The binder covers a tryptophan-rich helical face and a neighboring loop on its target, an FAD-binding domain-containing protein from Pseudomonadota.

Target sequence: KMPAFEWVHVQLHQQKGMISLSPPTICNSAHARDLLDSFLAKRGEGYSAHMSAPATAERGCSRLSPHIAHGSLSLRQIAQSALQASEAAPRGHWHRHLNSYVTRLWWHCYWLQVLENRPDMERRALVPEMEKLPRSMDLQRFDAWRLGRTGWPMVDACMRFLHHHGWLNFRMRAMLVTVGTHTLGLPWRPVADWLAQLFVDFEPGIHYPQIQMHSSMAASPVLRLYNPVTQARELDSKGDFVRCWVPELQQVPDSWIFLPWSMPTPARLRYGLVDGADYPLPLVQFEQAHRCVKADIAALRSSLDLQPAQEFKERAGRLAHARPKERLQRQEDAARPSQLTLF

Starting minibinder, 92 residues: MKRTIEEDGSRLDIDFDRRRLIIRYEDLRFTYYFEFTPEGTLLVRNSKGRLRLRMIFPKSFISRSMGTDEFLALQFESISVDMLLFTLFNFA

Predicted complex (target, then binder):
Amino acid sequence: KMPAFEWVHVQLHQQKGMISLSPPTICNSAHARDLLDSFLAKRGEGYSAHMSAPATAERGCSRLSPHIAHGSLSLRQIAQSALQASEAAPRGHWHRHLNSYVTRLWWHCYWLQVLENRPDMERRALVPEMEKLPRSMDLQRFDAWRLGRTGWPMVDACMRFLHHHGWLNFRMRAMLVTVGTHTLGLPWRPVADWLAQLFVDFEPGIHYPQIQMHSSMAASPVLRLYNPVTQARELDSKGDFVRCWVPELQQVPDSWIFLPWSMPTPARLRYGLVDGADYPLPLVQFEQAHRCVKADIAALRSSLDLQPAQEFKERAGRLAHARPKERLQRQEDAARPSQLTLF
Amino acid sequence: MKRTIEEDGSRLDIDFDRRRLIIRYEDLRFTYYFEFTPEGTLLVRNSKGRLRLRMIFPKSFISRSMGTDEFLALQFESISVDMLLFTLFNFA
């Protein structure tokens, strides 16, 4: 008998970790406790600031997610230790980071609860009609994606990093899912299954809701189609992460490191890039693919009457100058019953 | 107390006096109402009163160093605005 918020449902999912032949000492309680104590002592300082960039996220994270997944530490033990550390810490950035860490643990518990209530989420879309999105098991695209040879340097660096480390920060996980399912048009289950095999911190209650959201298998209106060039420029601005994980591009100058397919032929020859032999060209043009995906989703949702209702569209002027809370409150109070009805 | 979070074109506005969340994505606006019970349960309902989130916090997980509004702000801020909307839109 396992309480819903005090225990991780590890027994259904640990077979993949056990099959991956993880060394027993990686999962033992003493090792997990040492990692927790190291994180709480100072290694986790700046936790919120490090979560978006793949290189800094590796150093700033607690690295406990595999131990949670395998049951070496309970969420109760971690939360109690982190709360004790927070209450003992001087007010400041570290105190705030510890509280943020604890709140993420509580969302972890929530999603485990959701999976217990919806176990078919691993196999079926949350909105079954979204399975009608045009997808095809194109083996060339699937192999390019899963092996980190798409021709998009940031995508390939992230996939290779994940393959090597068994961990990747959530923003880059989202990009891998949207590239596989939306940009390349692959079915979501093979994408989910491949990623599940790679994560040492695999948790079905975390994994499948993220897959459902980022592959558009749910009712949410949000669609994030990641541009791999702008992601790289924001998160790997010097090209160090890409050059480390895609060494074929080591000699490529900074001006082309994130978009080597755009190099003129003389530059490609100078830096040793022969199309497809040294580093592939992308299989699709991502801007065109993203326009098509938006159209396909809109058409499907319109044909199924899944468009979300809304009460108002926000005007740019109101957002830009909405600073006095009292003025906004009086307006909202006067219209509150009628403004709240679009869901 | 009011809090505003903007991420990648999504916006979350939290109004603790009205116990209200407004999530904006592109032209769309979604309004939710929340309640935190003395027993430690967070309930979020849409504008029609339908329950969209039930999150139970055992007392051992609740920080004693902050007030209820600050605690709830951390809960709503600890995941992305997109994931919060996804959760409220798809589960209950």

All structures and binding effects here are computed predictions, not experimental findings. Each step changes the running best, initially this starting design, and is compared with it. Changed residues belong to the binder, and their contact partners to the target.

Step 1. M83, in the binder's second helix, rests against target W111 and M213. What does M83E do?

Prediction: Binding is expected to stay about the same, so the change is dropped. In a shifted pose, glutamate keeps both contacts and hydrogen bonds to target Q210. That bond may offset the cost of putting a charge among nonpolar groups.

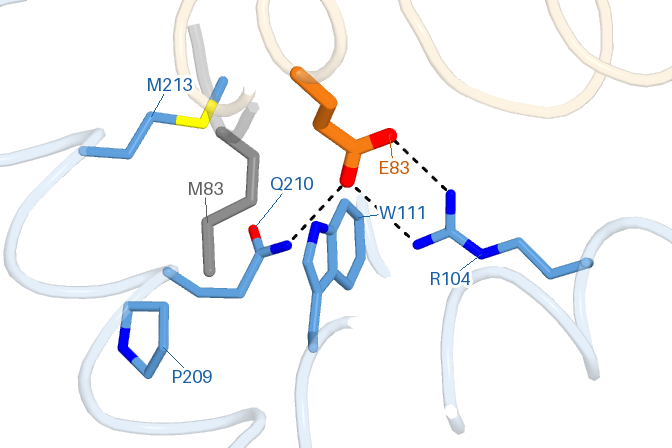
M83E near target W111, Q210 and M213, with the old side chain gray, the new one orange and target residues blue. Only one of the repeated predictions is pictured each time, with dashes for its possible hydrogen bonds; the description keeps to bonds found in a majority of the models.

Step 2. Loop residue D27 only grazes target E314. What follows from D27N?

Prediction: Modelled binding holds level, and aspartate stays. Asparagine makes no lasting contact, which suggests that this peripheral charge matters little.

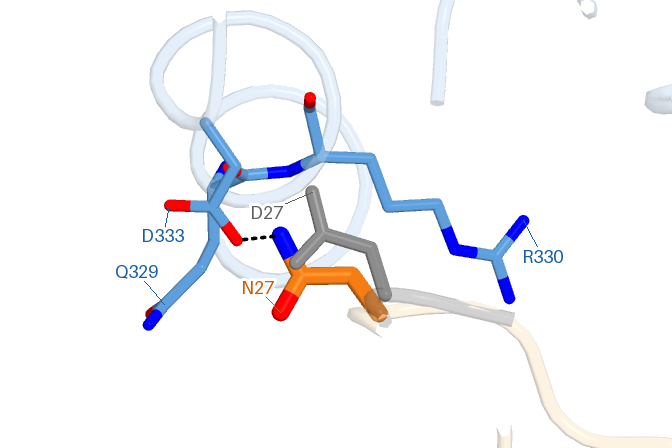
D27N near target Q329, R330 and D333, with the old binder overlaid on the new pose.

Step 3. L74, in the first helix, contacts target N99 and T103, while loop residue F91 nestles against V114, M121 and L126. How do L74V and F91Y fare together?

Prediction: The pair is predicted to weaken binding and is discarded. The pose moves, leaving valine just brushing N99, S100 and T103, and tyrosine just brushing Y110. Valine's shorter reach or a hydroxyl unsuited to the nonpolar patch could be responsible; this step cannot separate them.

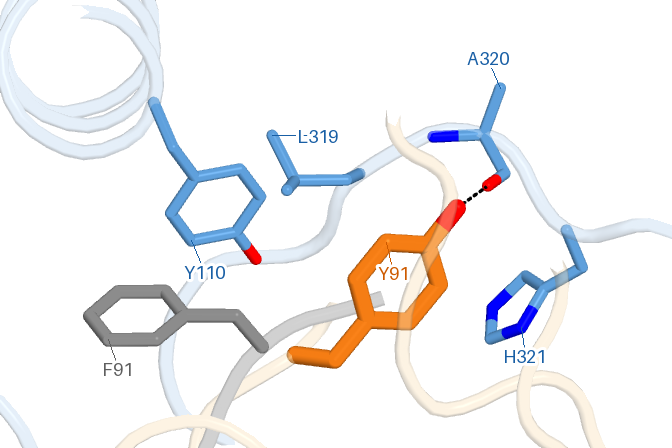
F91Y near target Y110, L319, A320 and H321, with the old binder overlaid.

Step 4. In a binder loop, D17 has no stable partner and R18 skims target Q329 and E332. What comes of D17P with R18K?

Prediction: Computed binding is essentially unchanged, and neither is kept. Neither new residue engages the target steadily, probably because this loop lies outside the main interface.

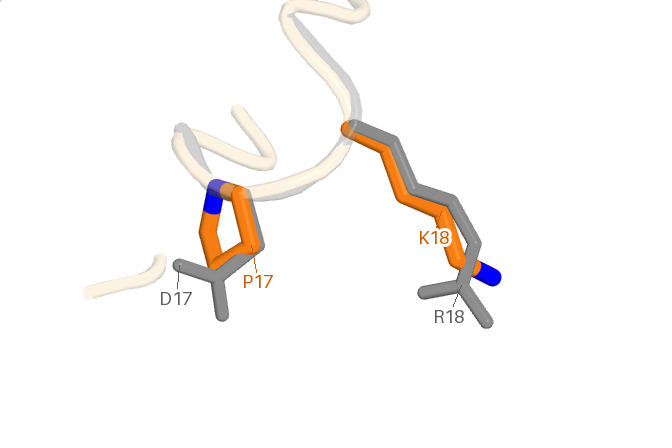
D17P and R18K, with the old binder overlaid and no target residue near enough to draw.

Step 5. Loop residue S47 lightly touches target T341, L342 and F343. What is the effect of S47G?

Prediction: Binding is predicted to be much the same, so serine remains. Glycine holds no steady contact, implying that those light touches contribute little.

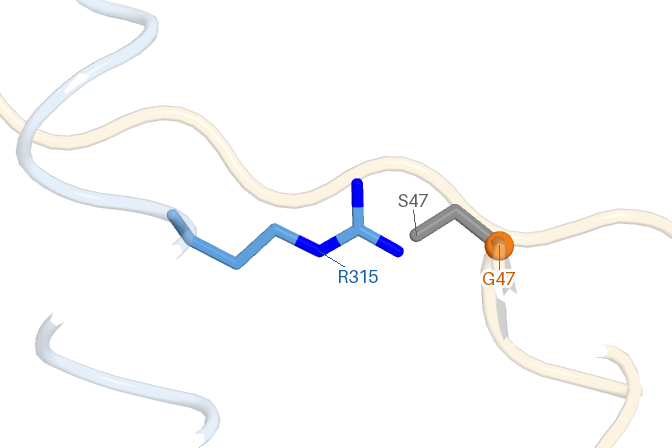
S47G near target R315, with the old binder overlaid.

Step 6. Starting from the same serine, with its faint contacts to target T341 through F343, what does S47E do?

Prediction: Expected binding is again similar, and the change is set aside. The longer, charged side chain finds no regular partner, so the position appears tolerant.

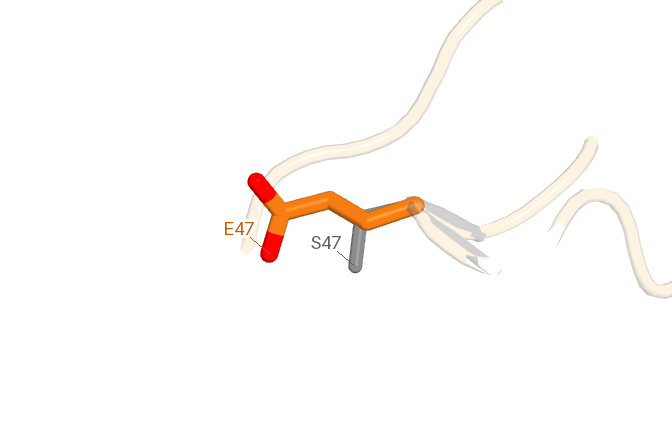
S47E, with the old binder overlaid and no target residue near enough to draw.

Step 7. F89, in the second helix, lies against target A219, S220, P221 and P308. How does F89Q fare?

Prediction: It is predicted to strengthen binding and joins the running best. Glutamine only grazes A219 and S220, but the binder resettles: its F61 meets target Q80, its T87 hydrogen bonds to target W111, and its N90 leans on target A219. Removing the bulky ring may let other residues seat better. The salt bridge from binder R29 to target E314 is lost, as in several neutral steps, so it seems dispensable.

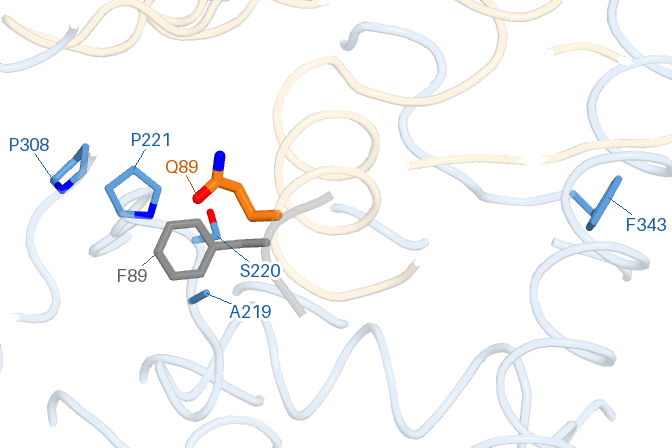
F89Q beside target A219, S220, P221 and P308.

Step 8. Loop residue S63 scarcely reaches target L83 and E87. T87, in the second helix, contacts Y110 and hydrogen bonds to W111. What happens with S63P and T87A?

Prediction: Together they are predicted to improve binding, and both carry forward. Proline rests on L83 and alanine on Y110 and W111, while the shifted pose brings binder F86 against target W111. Proline may stiffen its loop, and alanine may let the helix approach the aromatic rings, but neither change is tested alone.

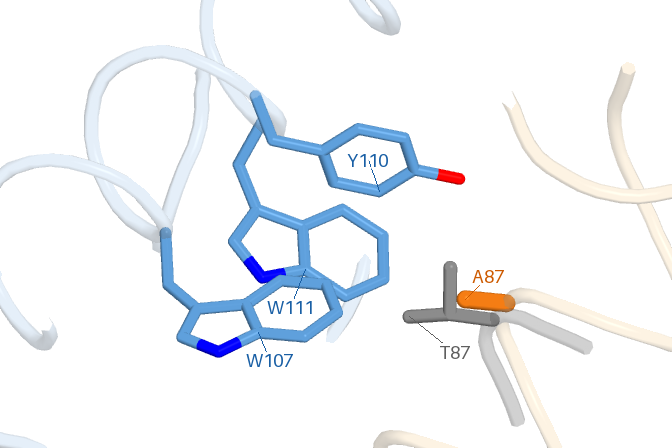
T87A beside target W107, Y110 and W111.

Step 9. Loop residue E26 has no consistent target contact. What does E26S bring?

Prediction: Modelled binding hardly differs, and glutamate stays. Serine also lacks a partner, so there is probably little to gain or lose by this swap.

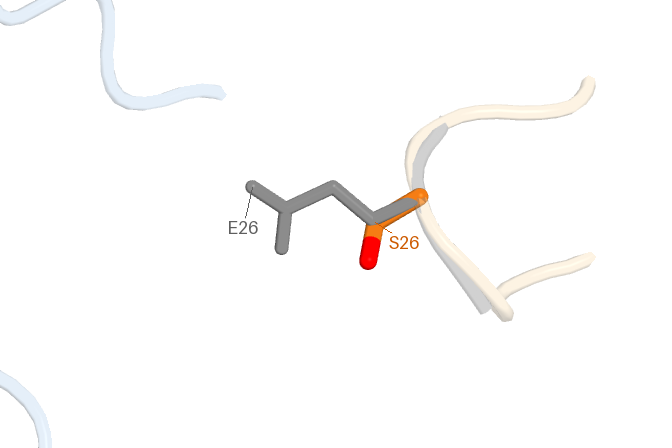
E26S, with the old binder overlaid and no target residue near enough to draw.

Step 10. Loop residue F61 contacts target R76, A79, Q80 and W106. Q75, in the first helix, touches T103 and hydrogen bonds through its backbone to W107. What results from F61P with Q75L?

Prediction: This pair is predicted to strengthen binding and enters the running best. Proline sits against W106 and forms a backbone hydrogen bond to it. Leucine keeps glutamine's contacts and adds packing against W107. As the pose adjusts, binder P63 reaches target N99 and binder R64 reaches target E87. A better fit around the tryptophans is a plausible cause, though each change's share is unknown.

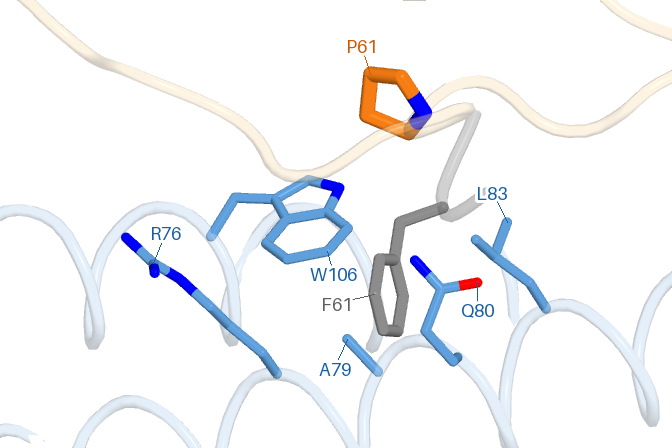
F61P near target R76, A79, Q80, L83 and W106.

Step 11. In the second helix, D82 touches target M213 and V222 and forms a salt bridge with R224, while A87 meets Y110 and W111. How do D82Y and A87I fare?

Prediction: They are predicted to impair binding and are dropped. Tyrosine lies against M213 and R224 and hydrogen bonds to the V222 backbone; isoleucine adds contact with W107. However, the salt bridge disappears, as do the hydrogen bonds from binder D8 and S10 to target R224. Lost charge pairing, added bulk that displaces the helix, or both may outweigh the new contacts.

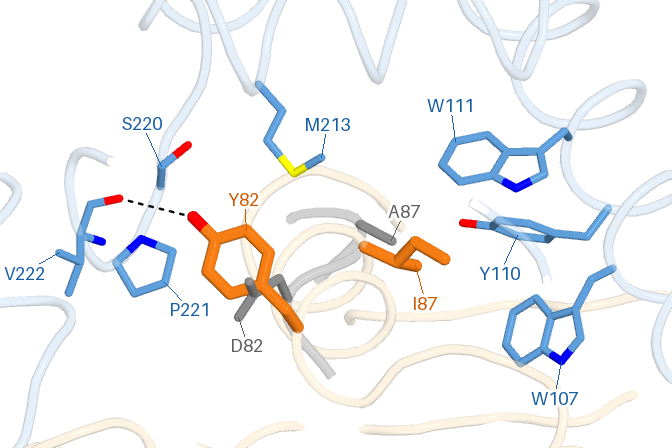
D82Y and A87I among target W107, Y110, W111, M213 and V222.

Step 12. Loop residue P63 rests on target L83 and N99. N90, in the second helix, contacts L126 and A219 and hydrogen bonds to the latter's backbone. What do P63N and N90S do?

Prediction: Computed binding is comparable, so the running best stands. The new asparagine hydrogen bonds to S86 and H95, while serine only skims R118, L126, A218 and A219. Gains at one site may balance losses at the other.

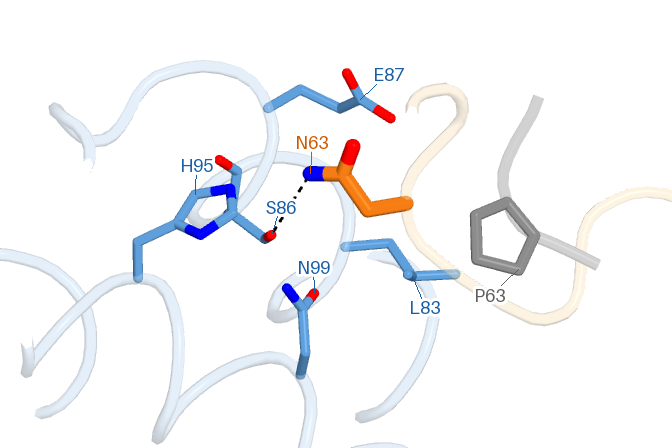
P63N near target L83, S86, H95 and N99.

Step 13. On the binder's strands, R24 forms a salt bridge with target E314, and M55 lies across W106, W107 and Y110. What follows from R24M with M55Y?

Prediction: No clear difference in binding is expected, and neither is adopted. The new methionine has no steady partner. Tyrosine contacts W106, C109, Y110 and Q113 and hydrogen bonds to the W106 backbone, perhaps compensating for the lost salt bridge and W107 contact.

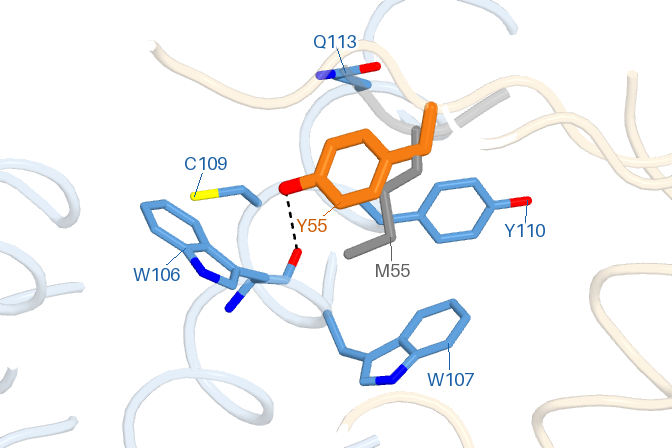
M55Y beside target W106, W107, C109, Y110 and Q113.

Step 14. Strand residue Y25 leans on target P221 and V222 and hydrogen bonds to the L223 backbone. E77, in the first helix, grazes R336. What comes of Y25H and E77A?

Prediction: Binding is predicted to hold steady, and both are left out. Histidine keeps the packing without the hydrogen bond, and alanine has no lasting contact. At position 25, a ring may matter more than the hydroxyl.

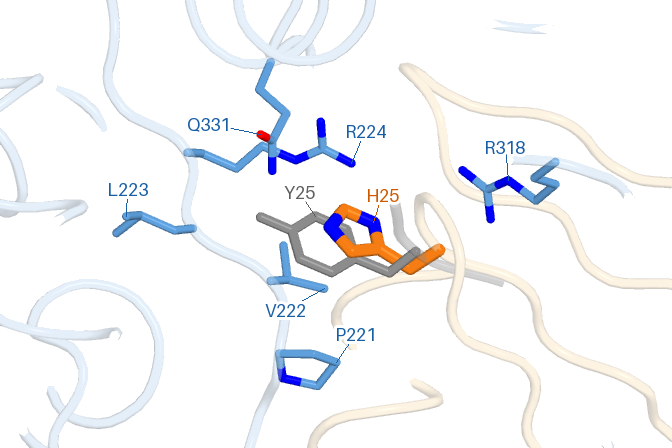
Y25H near target P221, V222, L223 and R224.

Step 15. L74, in the first helix, now contacts target N99, S100 and T103. What does L74V do alone?

Prediction: Modelled binding stays about level, and leucine remains. Valine still rests against S100 and T103, which apparently suffices. This points toward F91Y as the liability in step 3, although the surrounding design has since changed.

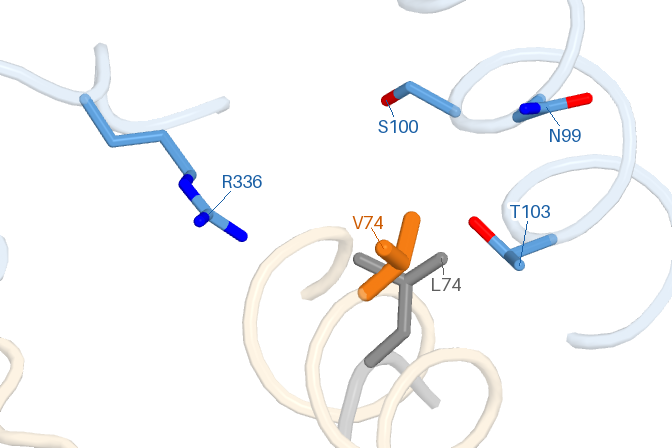
L74V near target N99, S100, T103 and R336.

The best design overall carries F89Q, S63P, T87A, F61P and Q75L. It is predicted to bind far better than the start, with a confidently modelled interface.

Final sequence: MKRTIEEDGSRLDIDFDRRRLIIRYEDLRFTYYFEFTPEGTLLVRNSKGRLRLRMIFPKSPIPRSMGTDEFLALLFESISVDMLLFALQNFA

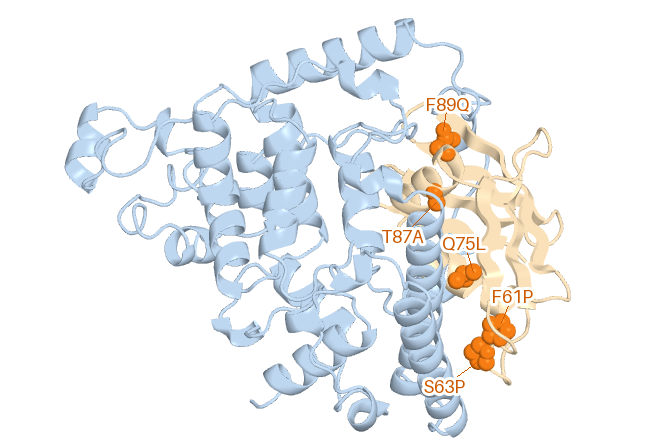
The final complex, with the target pale blue, the binder pale orange and side chains that differ from the start as orange spheres.

The predictions favor a binder that covers target W106, W107, Y110 and W111 with nonpolar side chains, here including L53, M55, P61, L75, M83 and A87. Prolines at binder positions 61 and 63, leucine at 75 and a small residue at 87 all belong to favorable pairs, so their individual worth is uncertain. Binder F86, never varied, reaches target W111, P209 and M213, while binder F91 supplies a nonpolar ring for target V114, M121 and L126.

Along the target loop, the predictions favor glutamine over phenylalanine at binder position 89, the only gain traced to a single change. The favored design also keeps a ring at 25 against target P221 and V222, and an aspartate at 82 that joins binder D8 and S10 around target R224. The predictions argue against enlarging positions 82 and 87 together and, more tentatively, against tyrosine at 91. The changes tried at peripheral binder positions 17, 18, 26, 27 and 47 offer no predicted advantage.